Interviewer: The starting design is a 115-residue nanobody, and its target is a DUF6973 domain-containing protein from Flavobacteriaceae.

Nanobody: QLQLVESGGGLVQAGGSMRLSCAASRNTYLLTTGWHRQAPGKQRELVAKIKRDRTDYADSVKGRFTISRDNTKNTVYLQMNSLKVEDTAVYYCAAWLELINLSYWGQGTQVTVSS

Target: MSHPLFIVPTIRATKDCIRISADNYGRLHHENGPANAFRHALWNYLIAKRCFRIRHDKDSVLQWAEKITDWHEHAFPNTELAKTMDFHNNAVGRLVFRENPEKTESEIIELLKSMTLVSVKIDSNTKLASLKTQFIHILDQ

How does it sit?

Designer: It has no clear placement on the target. All structures and binding outcomes here are computer predictions, not measurements. Residues are numbered sequentially along each chain, without an antibody scheme.

Interviewer: Would R52->N, in the binder's CDR2 loop, be a gain or a loss for binding?

Designer: R52 has no reliable contacts to judge from, and the prediction is a loss. The shorter, neutral asparagine leaves the placement uncertain, so contacts cannot explain why.

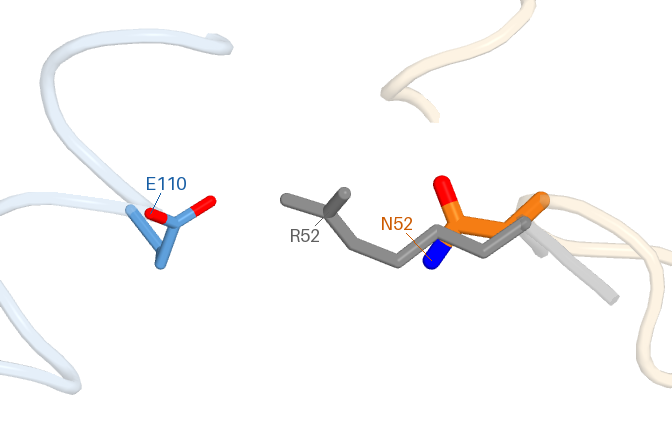
R52->N near target E110, with the old side chain gray, the new one orange and the target's residues blue. Here and below, any dashes link polar atoms that lie close in one sampled model; the text counts only contacts that most of the models share.

Interviewer: What's the effect of L97->D, in CDR3?

Designer: Negative, as modelled. A hydrophobic side chain becomes an acid, but neither has dependable partners on the target.

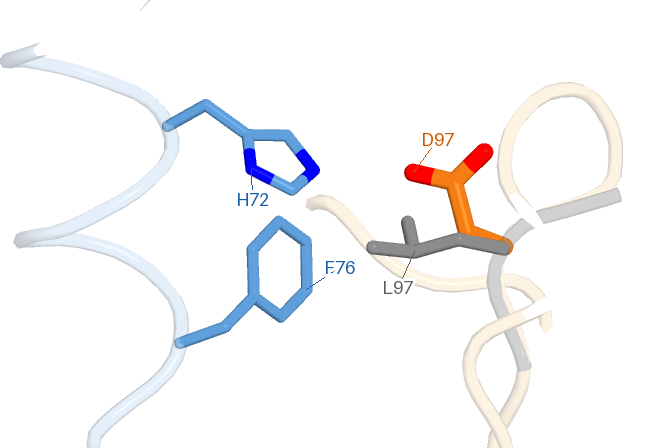
L97->D with target H72 and F76, the old binder laid onto the new pose.

Interviewer: What would you expect from L31->D, in CDR1?

Designer: Expect weaker binding, likely. The nanobody is unsettled both before and after, so the cause stays open.

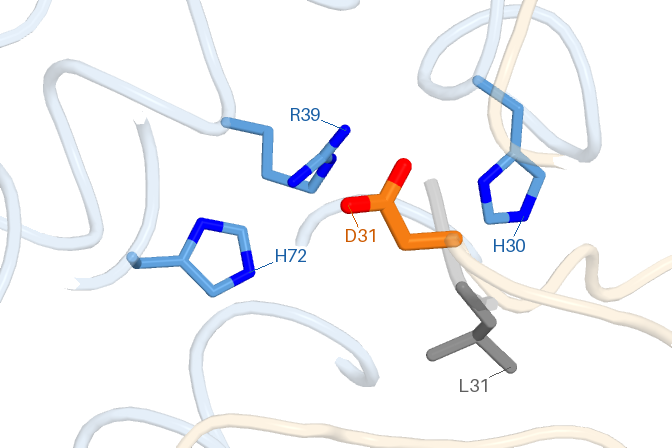
L31->D with target H30, R39 and H72, the old binder laid onto the new pose.

Interviewer: Would L97->E with L102->H, both in CDR3, be a gain or a loss?

Designer: A predicted loss. Two leucines turn polar without producing a clear placement, and their effects cannot be separated. The starting sequence remains the working design.

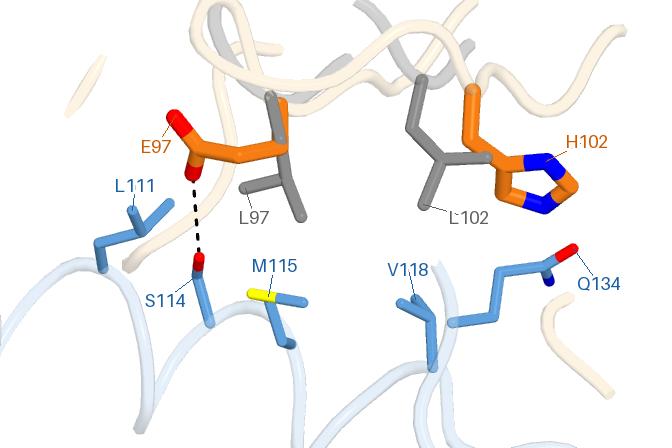
L97->E and L102->H with target L111, S114, M115, V118 and Q134.

Interviewer: What's the effect of L30->G, in CDR1?

Designer: Strongly positive in the prediction, and this variant becomes the working design. The nanobody now has a defined placement, with G30 just grazing target S114. Glycine has no side chain to bury, so it probably helps by removing bulk or letting the loop bend differently.

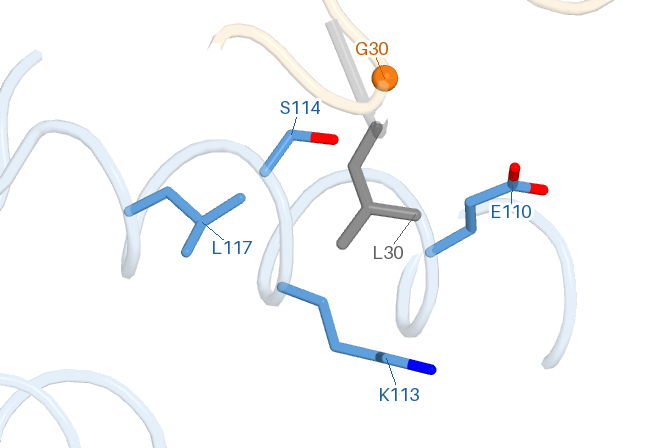
L30->G with target E110, K113, S114 and L117.

Interviewer: What would you expect from G30->L together with I100->V, in CDR3?

Designer: G30 brushes target S114, while I100 rests against target L95, V96 and T133. Expect much weaker binding. L30 meets target K113 and makes a backbone hydrogen bond to S114, and V100 lies against target L111 and M115. CDR3 loses its backbone bonds to target N100 and T133. Restoring leucine could explain the drop by itself, so valine's share is unclear.

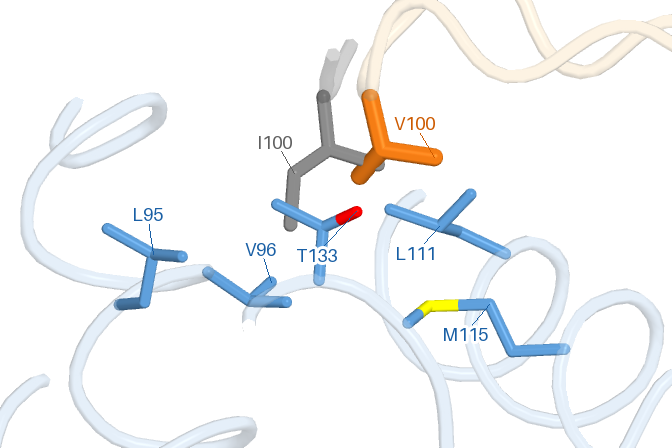
I100->V with target L95, V96, L111, M115 and T133.

Interviewer: Is Y104->H, in CDR3, a gain or a loss?

Designer: Y104 hydrogen-bonds to target Q134, and the substitution is a large computed loss. Histidine only skims target V118 and Q134. Its smaller ring seems too short to keep the bond or pack well.

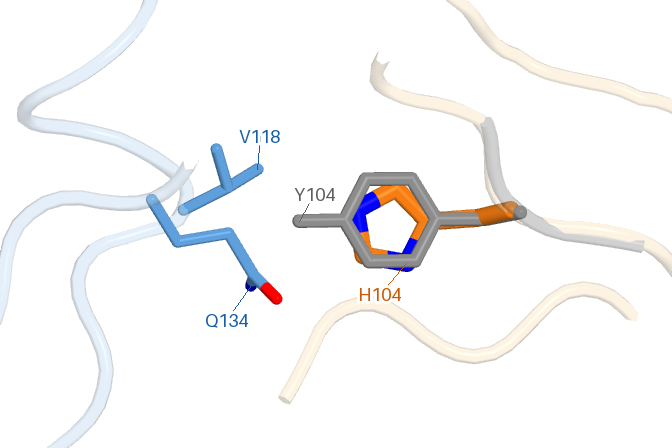
Y104->H with target V118 and Q134.

Interviewer: And the effect of Y104->W, replacing that same partner of target Q134?

Designer: Positive, as predicted, so W104 joins the working design. It trades the hydrogen bond for packing against target V118, whose hydrophobic side chain plausibly suits a broad ring. That comes despite binder I100 leaving target L95 and T133, and binder N101 losing its backbone bond to T133.

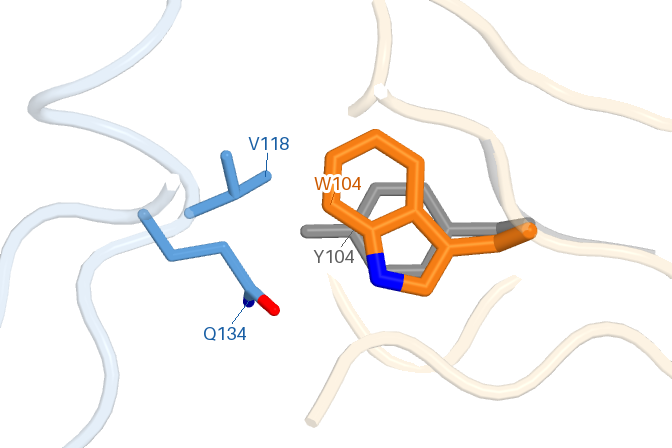
Y104->W with target V118 and Q134.

Interviewer: What would you expect from L102->F?

Designer: L102 leans on target Q134. Expect far weaker binding. Phenylalanine touches the same residue, and binder L99 gains contact with target K103, so the contacts don't explain the drop. The rigid ring may fit the loop poorly.

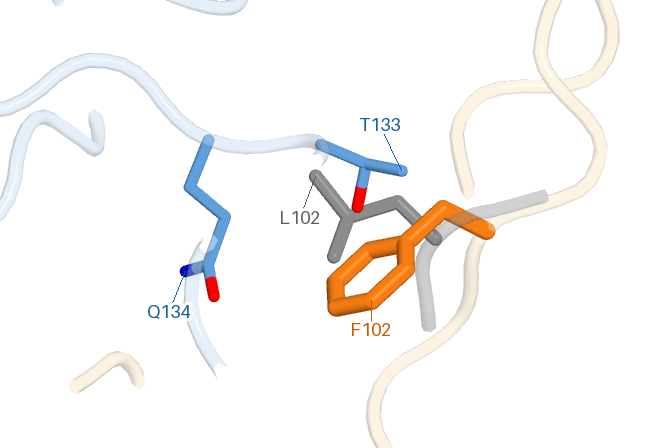
L102->F with target T133 and Q134.

Interviewer: Would G30->Y be a gain or a loss?

Designer: In the working design, G30 makes a backbone hydrogen bond to target S114. A loss is predicted. Tyrosine lies against target L117 but lacks that bond, which again suggests that this position benefits from being small or flexible.

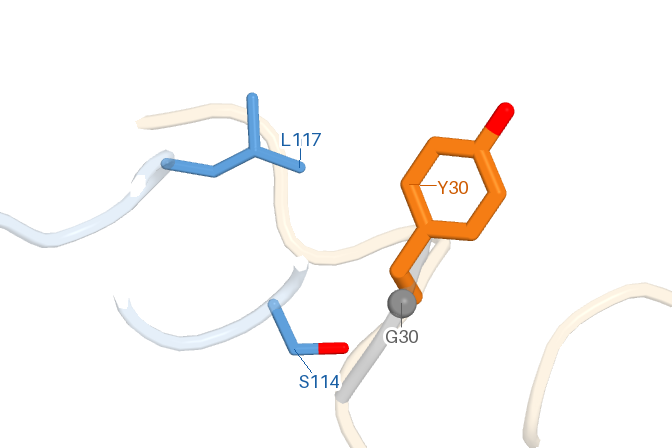
G30->Y with target S114 and L117.

Interviewer: What's the effect of I100->L?

Designer: I100 now sits against target M115, and the modelled effect is strongly negative. Leucine reaches target V96, L111 and M115, while binder Q1 loses a hydrogen bond to target Q134. Touching more residues need not mean fitting better, and isoleucine's branch next to the backbone may help shape the loop.

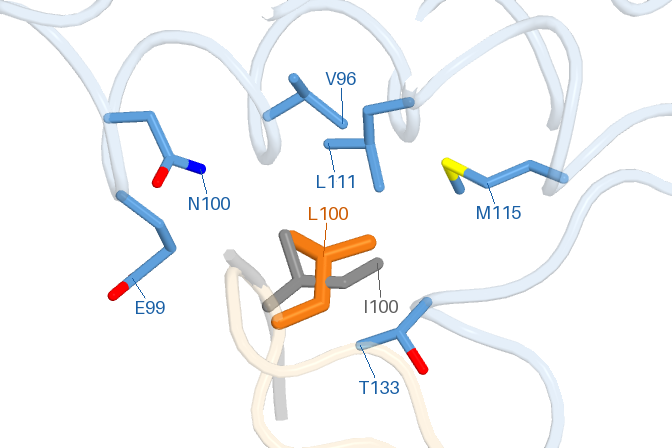
I100->L with target V96, E99, N100, L111, M115 and T133.

Interviewer: What would you expect from G30->L with R52->Y?

Designer: G30 has its backbone bond to target S114, and R52 forms a salt bridge with target E110. Expect weaker binding. L30 keeps the backbone bond and presses against target K113 and S114, while Y52 hydrogen-bonds to E110. The cost could come from bulk in CDR1, the missing charge pair, or both.

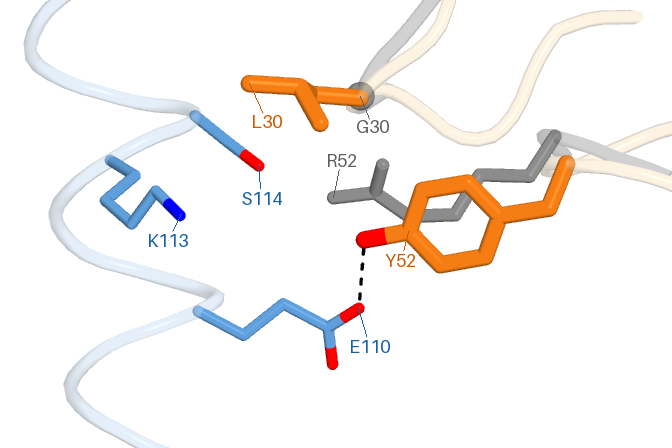
G30->L and R52->Y with target E110, K113 and S114.

Interviewer: Is Y29->N with L31->M, both in CDR1, a gain or a loss?

Designer: Y29 has no lasting contact, and L31 only brushes target S114 and V118. It's a predicted gain, and both enter the working design. N29 takes over from G30 in making a backbone bond to target S114, and M31 settles against V118. Binder L2 also meets target V118, while binder R26 bonds to the backbone of target L117 and binder N27 packs against that leucine. CDR1 appears better seated, though neither substitution can take the credit alone.

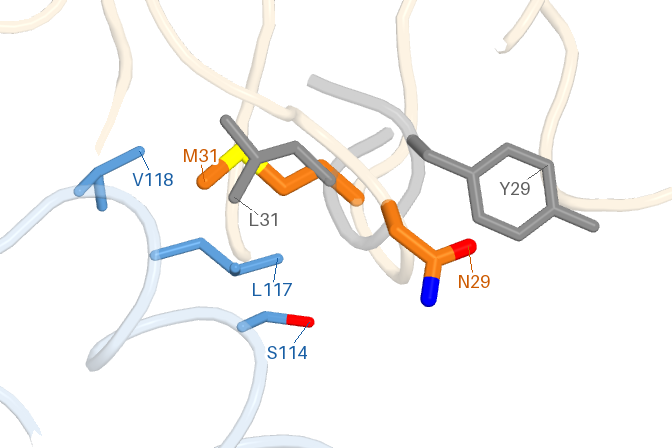
Y29->N and L31->M with target S114, L117 and V118.

Interviewer: What's the effect of W104->Y in this setting?

Designer: W104 rests on target V118, and the computed effect is negative. Tyrosine recovers the hydrogen bond to target Q134, but neither it nor binder M31 packs against V118. Covering that valine seems worth more than the bond.

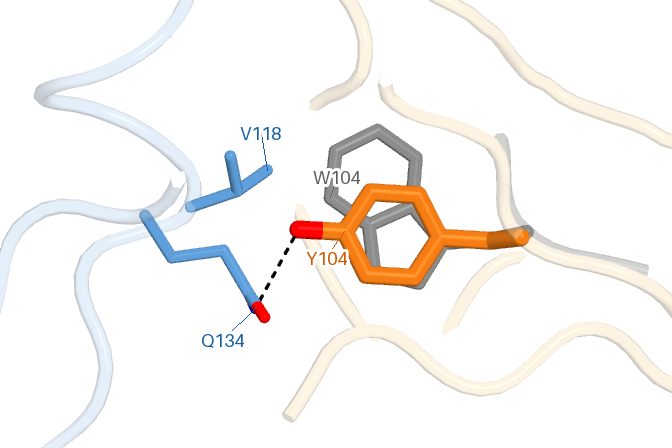
W104->Y with target V118 and Q134.

Interviewer: What would you expect from R52->S with W104->T?

Designer: R52 pairs with target E110, and W104 covers target V118. Expect much weaker binding. Neither small replacement holds a contact. Binder R26 also loses its bond to target L117, and binder M31 leaves V118, although CDR3 regains contacts with target L95 and T133. Removing two anchors probably explains the drop, in unknown proportions.

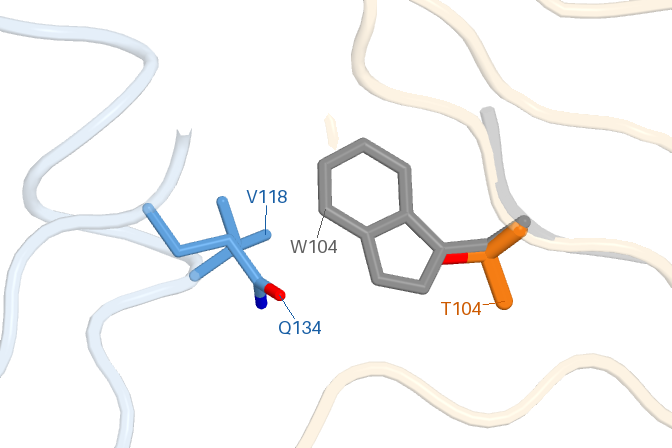
W104->T with target V118 and Q134.

Interviewer: Would R52->F with I100->M be a gain or a loss?

Designer: R52 has its salt bridge to target E110, and I100 touches target V96 and M115. The prediction is a large loss. F52 finds no stable partner. M100 adds target L111 and T133, but binder L99 loses its backbone bond and packing with target N100, and binder M31 leaves target V118. Either the lost charge or a displaced CDR3 could be responsible.

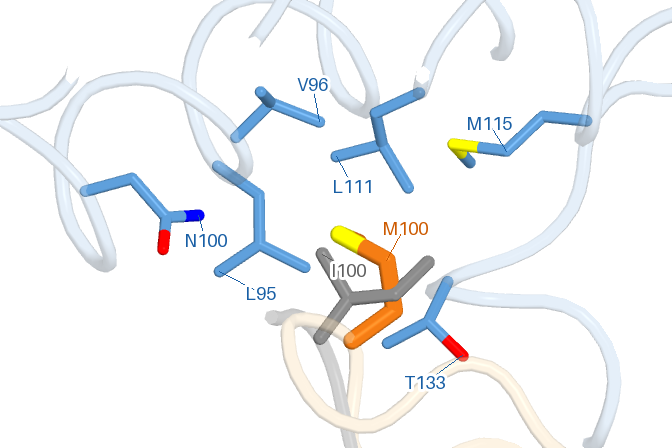
I100->M with target L95, V96, N100, L111, M115 and T133.

Interviewer: What's the effect of I100->R?

Designer: Starting from the same contacts with target V96 and M115, the predicted effect is strongly negative. The nanobody no longer has a reliable placement. A long, charged side chain probably suits this hydrophobic patch poorly.

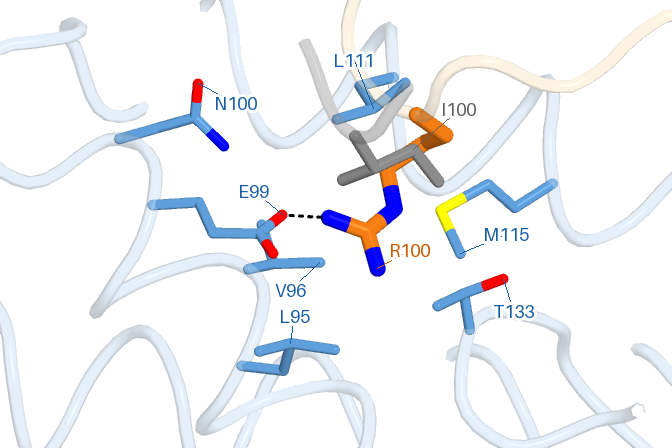
I100->R with target L95, V96, E99, N100, L111, M115 and T133.

Interviewer: Which design comes out best overall?

Designer: The one carrying Y29->N, L30->G, L31->M and Y104->W. It is predicted to bind far better than the start, with a confidently modelled interface.

Its sequence: QLQLVESGGGLVQAGGSMRLSCAASRNTNGMTTGWHRQAPGKQRELVAKIKRDRTDYADSVKGRFTISRDNTKNTVYLQMNSLKVEDTAVYYCAAWLELINLSWWGQGTQVTVSS

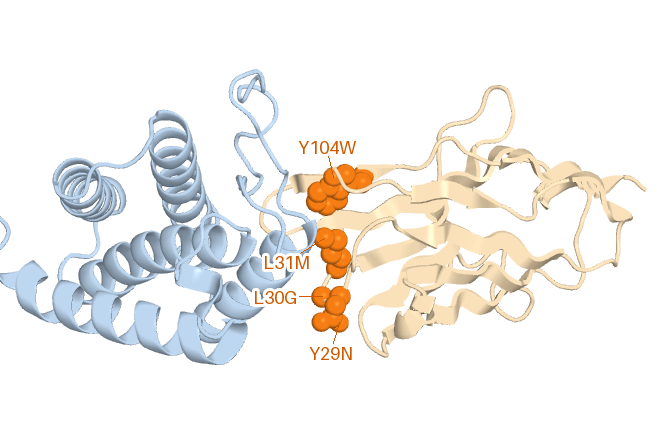
The whole final complex, with the target pale blue, the binder pale orange and the side chains that differ from the start as orange spheres.

Interviewer: So what does this target want from a binder?

Designer: The predictions favor hydrophobic cover for a mostly helical surface, supported by polar contacts. In CDR3, binder L97 and L99 lie against target L111, with L99 also making a backbone bond to target N100. Binder I100 meets target V96 and M115, and binder L102 rests on target Q134. A large aromatic at binder position 104, preferably tryptophan, joins binder M31 and framework L2 around target V118.

In CDR1 they favor glycine at 30, flanked by N29 and M31 as a pair. That loop follows target S114, L117 and S119, largely through hydrogen bonds involving backbone atoms. In CDR2, arginine at 52 supplies a positive charge opposite target E110.

They disfavor bulk at binder position 30, smaller residues at 104, phenylalanine at 102 and arginine at 100, where even leucine is a poor substitute for isoleucine. Every variant that gives up R52 also fares worse, though most carry a second substitution. Acids at 31 or 97 look unhelpful too, on the weaker evidence of designs with no settled placement.